Substitutions in a minibinder against a pyridoxamine 5'-phosphate oxidase domain protein

The surface this binder covers has two main parts: a helical stretch bearing proline, leucine and isoleucine, and an adjoining patch of strands and loops where methionine and phenylalanine mix with polar residues. It belongs to a pyridoxamine 5'-phosphate oxidase N-terminal domain-containing protein from Thermodesulfobacteriota. The binder is a helical protein of 89 residues. All structures and binding effects here come from calculation, not measurement, and may be mistaken.

Target sequence: MSKELQEISRILSEAPMCFIATMDGTQPRVRAFQFQFERDGKLWFCTARNKDVFKQLQANPAVEICAVKQDMTWLRLTGKMALADDMAVKERVLAAQPLIKGIYGSADNPVFASLCLEHGEYVIADFSGNPPRKGMF

Starting binder: GSELEDIKQFKAVQKLIEILKYLKERNPEAREEAEEALELLENKSEKFVDKAREILEKHNIEEELRKRMEKALEKVDAKNFKKVIDEIL

Each variant is made from and compared with the reference, the best design up to that point. Substitutions are always in the binder.

1. E42D, E87R and L89E alter three contacts. Binder Glu42 in helix 2 lies against target Pro98 and Lys101, and the Glu87 backbone hydrogen-bonds to target Lys51. The terminal Leu89 nestles among target Gln34, Leu99, Ile100 and Ile103, its backbone bonded to Tyr104. Computed binding goes down sharply. No reliable bound arrangement emerges; a charge in place of the well-packed leucine is a plausible cause, though not isolated.

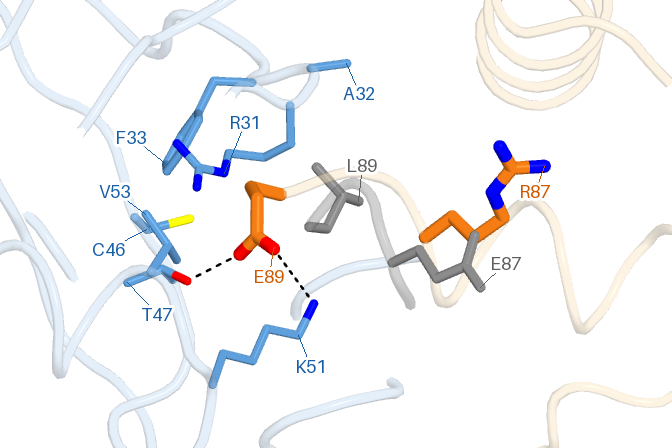
L89E and E87R near target Ala32, Phe33, Thr47 and Lys51, with old side chains gray, new ones orange and target residues blue. Throughout, dashed lines are the polar contacts of just the one model drawn; the discussion ignores those that don't recur across predictions.

2. K11L replaces a helix 1 lysine that touches target Pro16, and K44R a loop lysine that touches target Ile103. The variant is a better predicted binder and becomes the reference. Leu11 keeps its contact, while Arg44 also reaches target Gly102. Elsewhere, binder Lys21 gains a hydrogen bond to the target Ala96 backbone, and binder Ile88 meets target Ala32. Leucine may suit the nonpolar proline ring, but either substitution could be responsible.

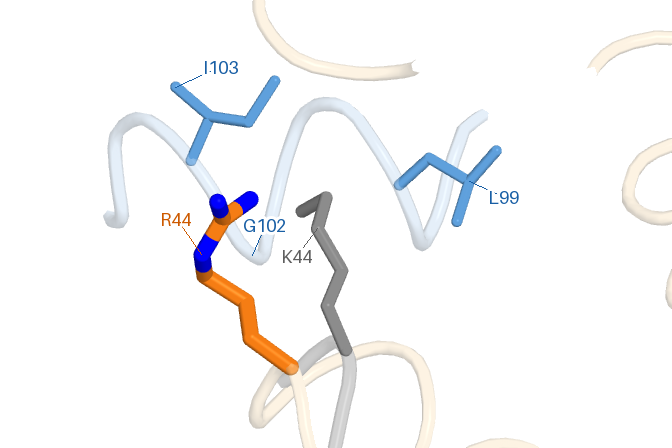
K44R beside target Leu99, Gly102 and Ile103.

3. E42F and I85Y put aromatic rings where Glu42 meets target Pro98 and Lys101 and where Ile85, in helix 5, meets target Leu99. The modelled interface deteriorates greatly. Both rings touch target Leu99, but binder Val13 and Ile17 lose their hold on the target helix, and position 42 leaves target Lys101. The added bulk probably displaces helix 1.

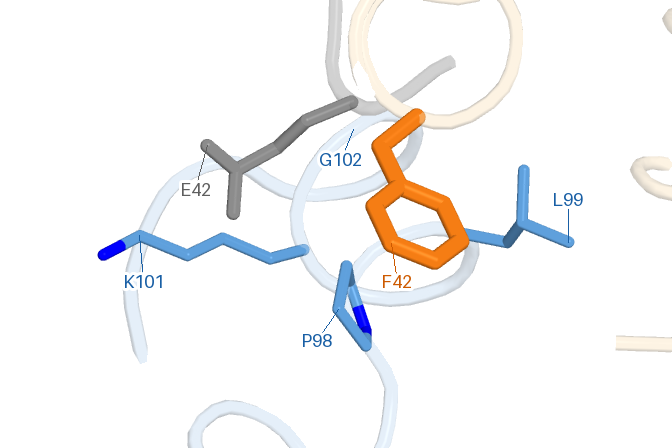
E42F with target Pro98, Leu99, Lys101 and Gly102.

4. K21R, I85L and L89E come together. Lys21 bonds to the target Ala96 backbone, Ile85 touches target Leu99, and Leu89 rests against target Gln34, Leu99 and Ile100. The calculation strongly disfavors the set. Arg21 and Leu85 retain the old contacts, but Glu89 relocates, forming hydrogen bonds with target Ala32 and Thr47 and a salt bridge with Lys51, which loses its bond to binder Glu87. The new polar links apparently fail to repay the lost nonpolar packing.

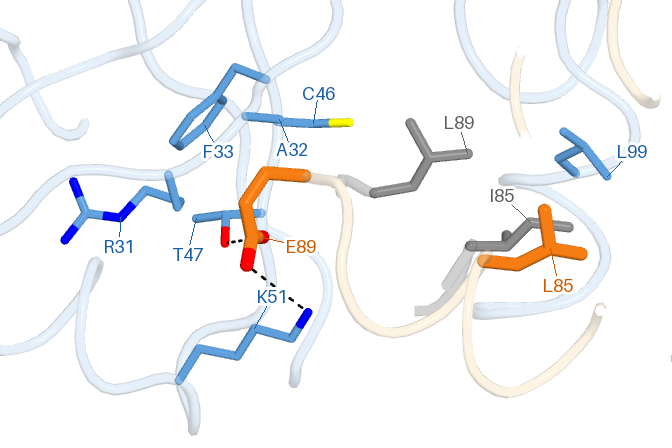
L89E and I85L among target Ala32, Phe33, Thr47, Lys51 and Leu99.

5. In helix 1, I7L changes a residue lying on target Met17 and Phe19, and L11R one lying on target Pro16. Computed binding is essentially unchanged, and the reference stands. Both new residues keep those partners, and binder Gln14 gains hydrogen bonds to target Gln34 and the Pro16 backbone. This end of the helix seems tolerant, although opposing effects could cancel.

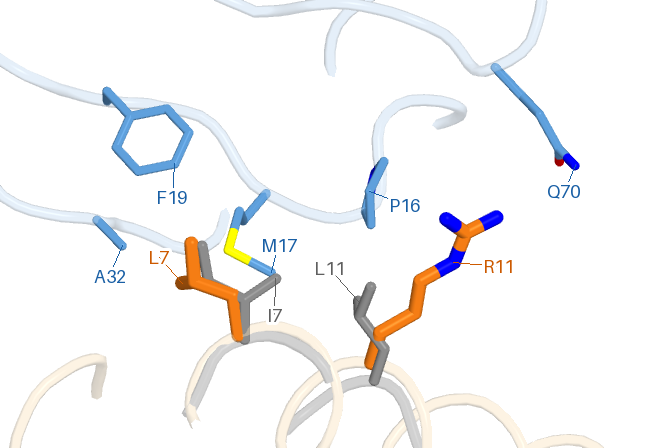
I7L and L11R facing target Pro16, Met17 and Phe19.

6. I7V, F10N and E42L involve both parts of the site: Ile7 touches target Met17 and Phe19, Phe10 touches target Met17, and Glu42 touches target Pro98 and Lys101. The result is a far poorer predicted binder. It cannot be placed on the target with confidence. Smaller or polar side chains may leave the methionine patch poorly covered, but the loss of Glu42 could also matter.

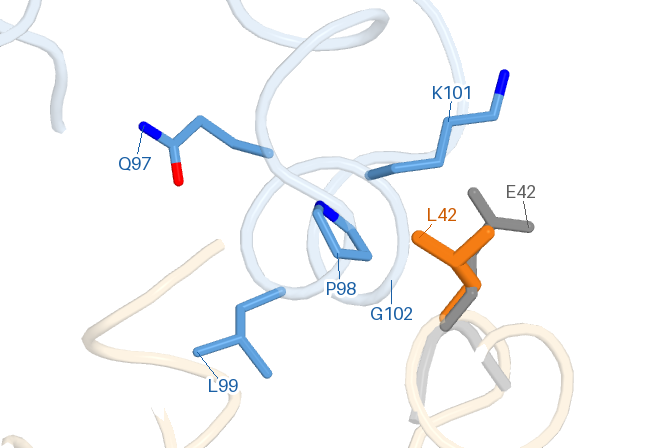
E42L, with the variant overlaid on the reference pose, near target Pro98, Leu99 and Lys101.

7. E42M, D86M and E87Y remove three acids. Glu42 adjoins target Pro98 and Lys101, while Asp86 and Glu87 bond through their backbones to target Lys51. The combination is predicted to impair binding. Those contacts all survive and Met86 adds target Ile103, though binder Ile88 leaves target Ala32. The contacts explain little; weaker electrostatic attraction to the two target lysines is one possibility.

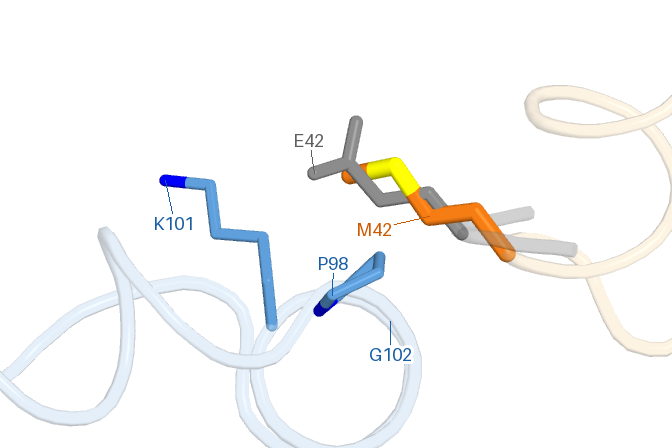
E42M next to target Pro98, Lys101 and Gly102.

8. I85A alone shortens the helix 5 side chain that meets target Leu99. The modelled interface improves, and the substitution is carried forward. Ala85 only grazes target Ile103, and binder Ile88 loses target Ala32, but binder Phe81 now reaches target Leu99. A smaller residue probably lets the helix settle so that its neighbor one turn away can do the packing.

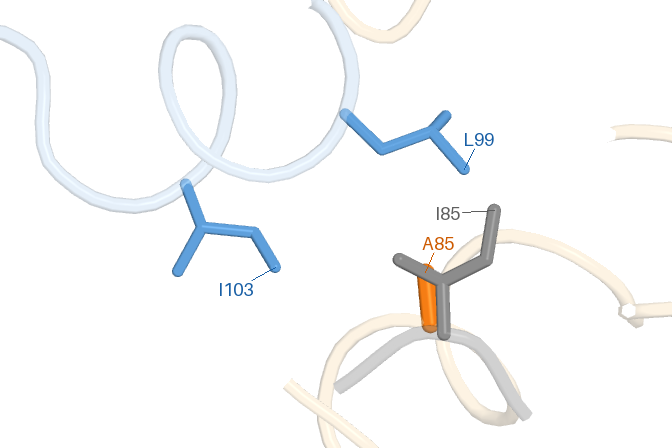
I85A opposite target Leu99 and Ile103.

9. K21R, K24V and D86E are combined. Lys21 bonds to the target Ala96 backbone and leans on Pro98, Lys24 has no lasting target contact, and the Asp86 backbone bonds to target Lys51. Computed binding goes down. Arg21 keeps the hydrogen bond but loses the proline, while Glu86 adds target Ile103. The lost packing may contribute, as may valine's modest tendency to form a helix.

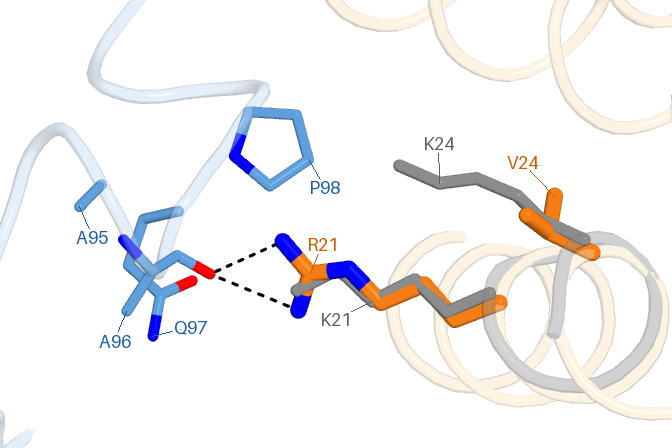
K21R and K24V near target Ala96, Gln97 and Pro98.

10. F10M and L11I exchange nonpolar residues in helix 1, where Phe10 touches target Met17 and Leu11 touches target Pro16 and Met17. The pair is predicted to impair binding severely. No dependable model of the complex results. As in variant 6, Phe10 has been replaced, which suggests that its ring matters, although neither variant changes it alone.

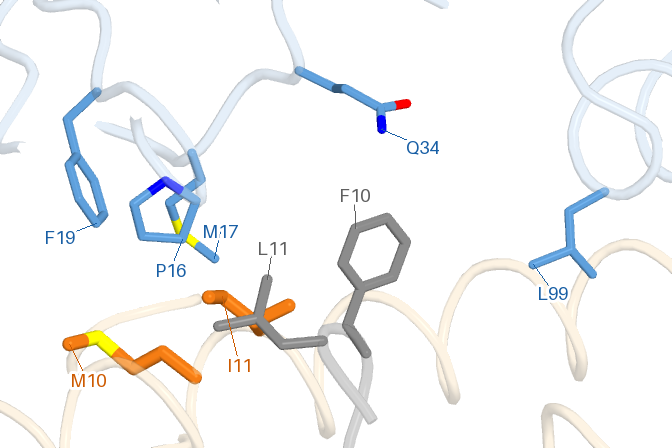
F10M and L11I with target Pro16, Met17, Phe19 and Gln34.

11. L38I in helix 2 and R53K in helix 3 alter residues without a steady target partner; D86E alters one whose backbone bonds to target Lys51. The calculation favors this variant, making it the reference. Ile38 now touches target Pro98 and Glu86 adds target Ile103, which binder Arg44 gives up; Lys53 stays out of contact. The new packing may explain the gain. D86E also appears in the disfavored variant 9, so it does not guarantee improvement.

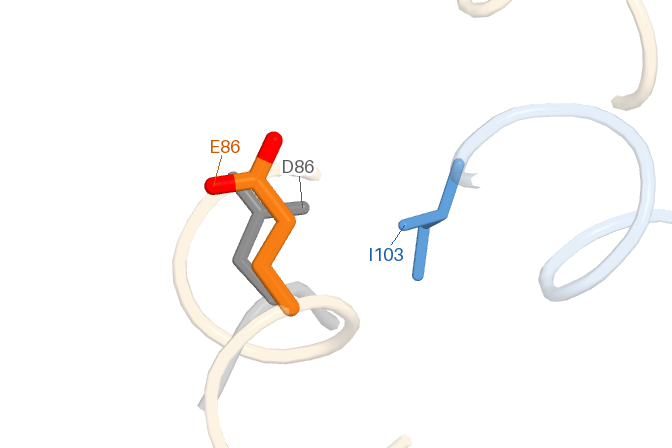
D86E alongside target Ile103.

12. L89Y enlarges the terminal residue, which sits among target Gln34, Leu99, Ile100 and Ile103. Computed binding falls steeply. Tyr89 keeps all these neighbors and the backbone bond to target Tyr104, and even adds a hydrogen bond to target Gln34, so the contacts do not account for the loss. The site may fit leucine too closely to take a large, rigid ring without strain.

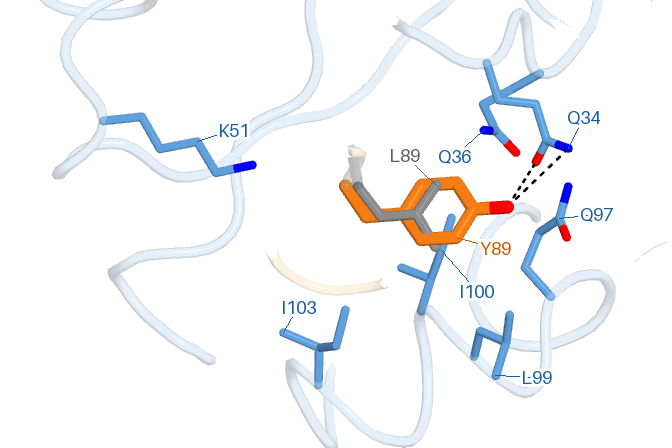
L89Y amid target Gln34, Leu99, Ile100 and Ile103.

13. I38Y replaces the helix 2 isoleucine that rests on target Pro98. This is a much poorer predicted binder. Tyr38 still meets the proline, while binder Leu41 gains target Leu99 and binder Arg44 loses target Gly102. These shifts suggest that the ring pushes helix 2 and the following loop into a less suitable position.

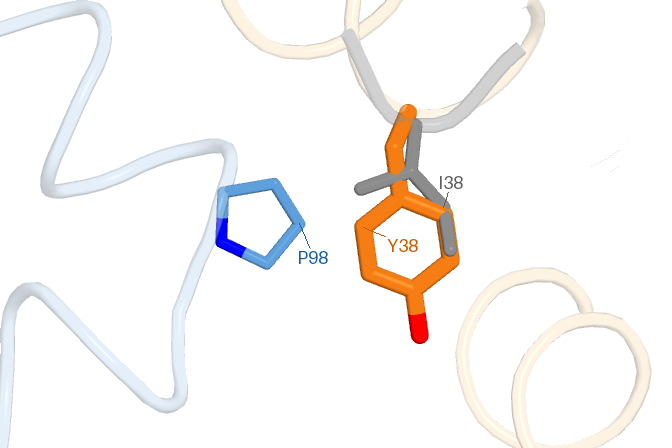
I38Y against target Pro98.

14. K82M changes a helix 5 lysine that makes no persistent contact with the target. Computed binding goes up, and Met82 joins the reference. It packs against target Leu99, as binder Ala85 now does, and binder Leu41 meets target Pro98. Methionine, flexible like lysine but uncharged, probably extends the nonpolar cover around the target leucine.

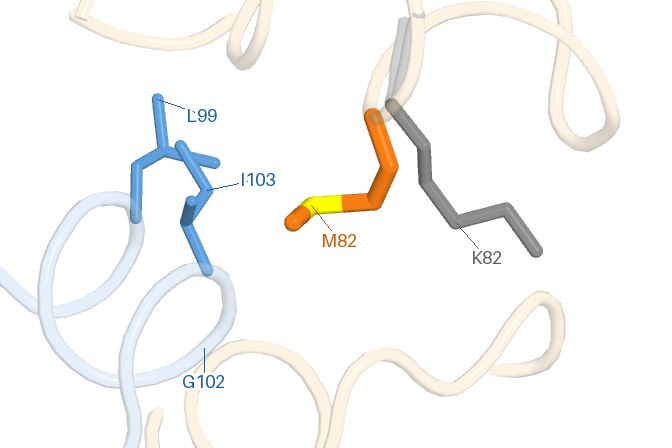
K82M near target Leu99, Gly102 and Ile103.

15. E42D, R44F and F81Y all face the target helix, where Glu42 touches target Pro98 and Lys101, Arg44 target Gly102, and Phe81 target Leu99. The modelled interface deteriorates markedly. Phe44 adds target Ile103 and Tyr81 keeps its partner, but the shorter Asp42 loses the proline and binder Met82 loses target Leu99. These gaps are likely costs, though no single substitution can be blamed.

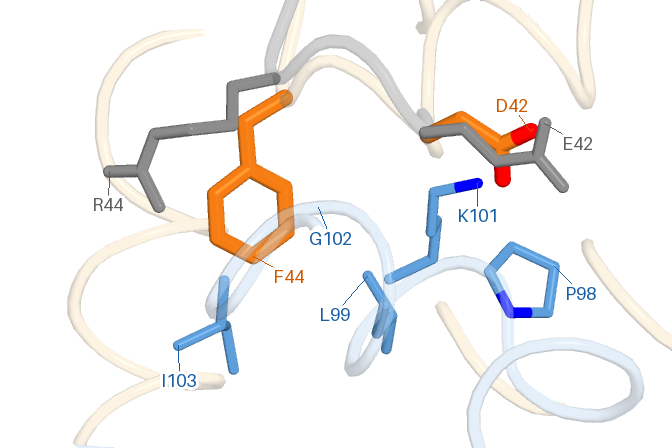
E42D and R44F along target Pro98, Lys101, Gly102 and Ile103.

16. S2N changes a loop residue near the binder's N terminus with no regular target partner. The calculation finds little difference, and the reference is retained. Asn2 likewise makes no steady contact, as expected of a polar exchange away from the interface.

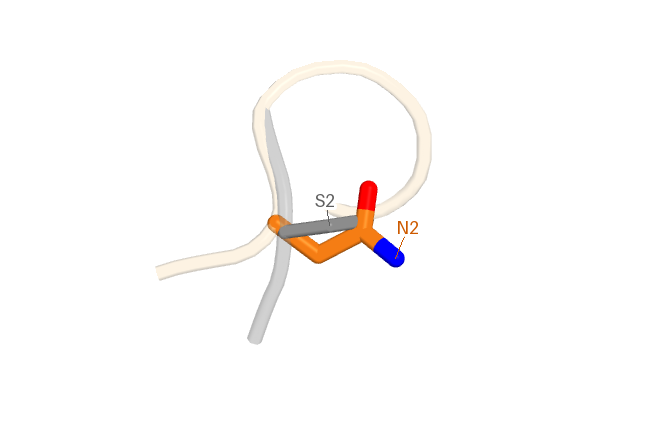
S2N, with no target residue close enough to draw.

17. I7L, R44E and M82E replace Ile7 on target Met17 and Phe19, Arg44 on target Gly102, and Met82 on target Leu99. The variant is heavily disfavored by the calculation. Neither glutamate holds a target contact, Leu7 loses target Phe19, and binder Lys21 slips off target Pro98. Since I7L is tolerated in variant 5, the acids are the likelier cause; a carboxylate makes poor cover for leucine.

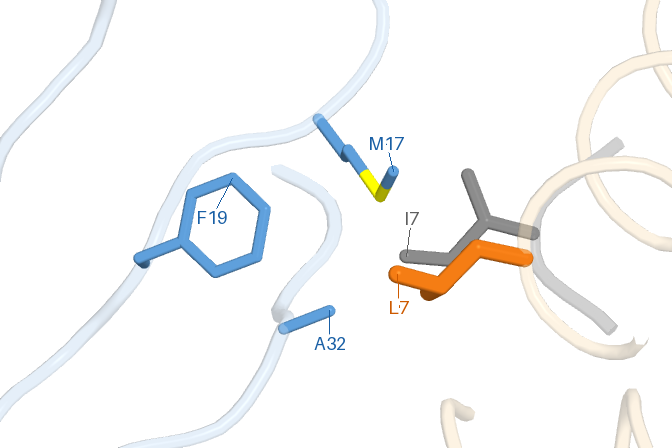
I7L beside target Met17, Phe19 and Ala32.

18. E42D, A85G and I88F act where Glu42 meets target Pro98 and Lys101, Ala85 meets target Leu99, and Ile88 meets target Met17. Together they are predicted to impair binding greatly. Asp42 again loses the proline, Gly85 hardly reaches the target, and Phe88 adds target Ala32. Despite some gains nearby, binder Ile7 loses target Met17, and binder Val13 and Ile17 lose target Leu99. Glycine may loosen helix 5, and the larger ring may displace helix 1.

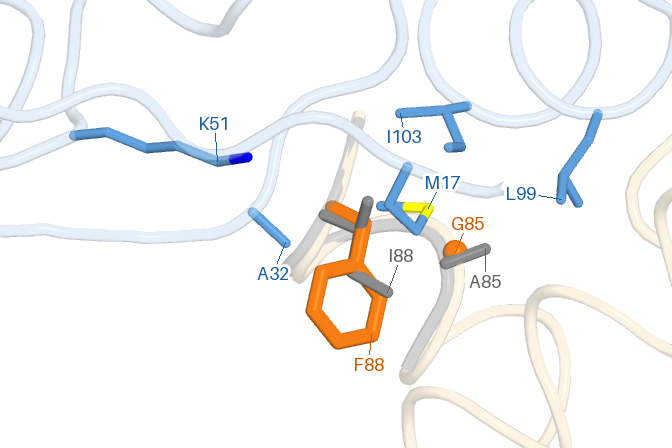
I88F and A85G with target Met17, Ala32, Leu99 and Ile103.

19. N60S shortens a loop asparagine that has no stable contact with the target. Computed binding stays about level, so the substitution is not kept. Ser60 also lies clear of the target, which probably explains the indifference.

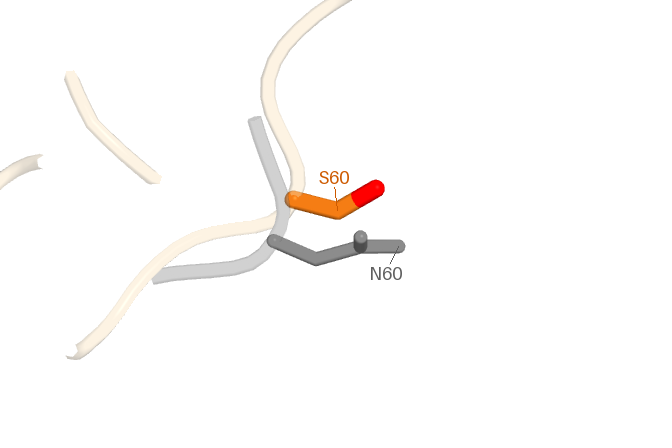
N60S, with no target residue within drawing range.

The best design overall is variant 14, a far better predicted binder than the start, with a confidently modelled interface. It carries K11L, L38I, K44R, R53K, K82M, I85A and D86E.

Final binder: GSELEDIKQFLAVQKLIEILKYLKERNPEAREEAEEAIELLENRSEKFVDKAKEILEKHNIEEELRKRMEKALEKVDAKNFMKVAEEIL

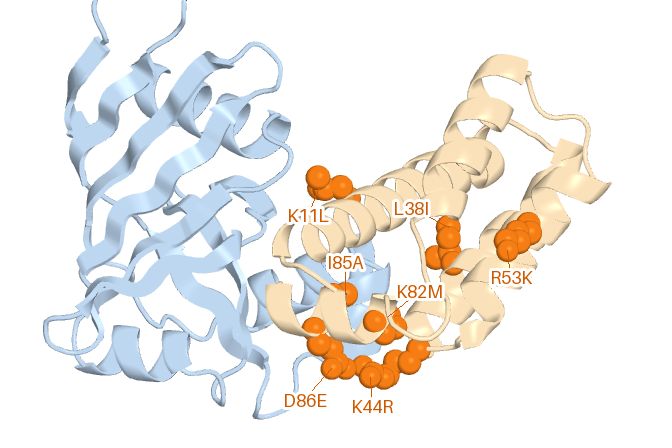
The final complex, with the target pale blue, the binder pale orange and side chains that differ from the start as orange spheres.

The predictions favor a close-fitting nonpolar collar around target Pro98 and Leu99. Binder Val13, Ile17, Phe81, Met82, Ala85 and Leu89 surround the leucine, while binder Ile17, Lys21, Ile38, Leu41 and Glu42 line the proline. Single substitutions give the firmest preferences: alanine over isoleucine at 85, methionine over lysine at 82, and aliphatic residues over tyrosine at 38 and 89.

On the patch formed by target Pro16, Met17 and Phe19, the favored design uses nonpolar residues at binder positions 7, 10, 11 and 88. Combined substitutions suggest, less firmly, keeping phenylalanine at 10, lysine at 21 for its bond to the target Ala96 backbone, and glutamate at 42, long enough to reach both target Pro98 and Lys101. The binder's C-terminal backbone supplies hydrogen bonds to target Lys51 and Tyr104. The predictions argue against new aromatic bulk facing the target helix, charge at 82 or 89, and extra hydrogen bonds bought at the expense of nonpolar fit.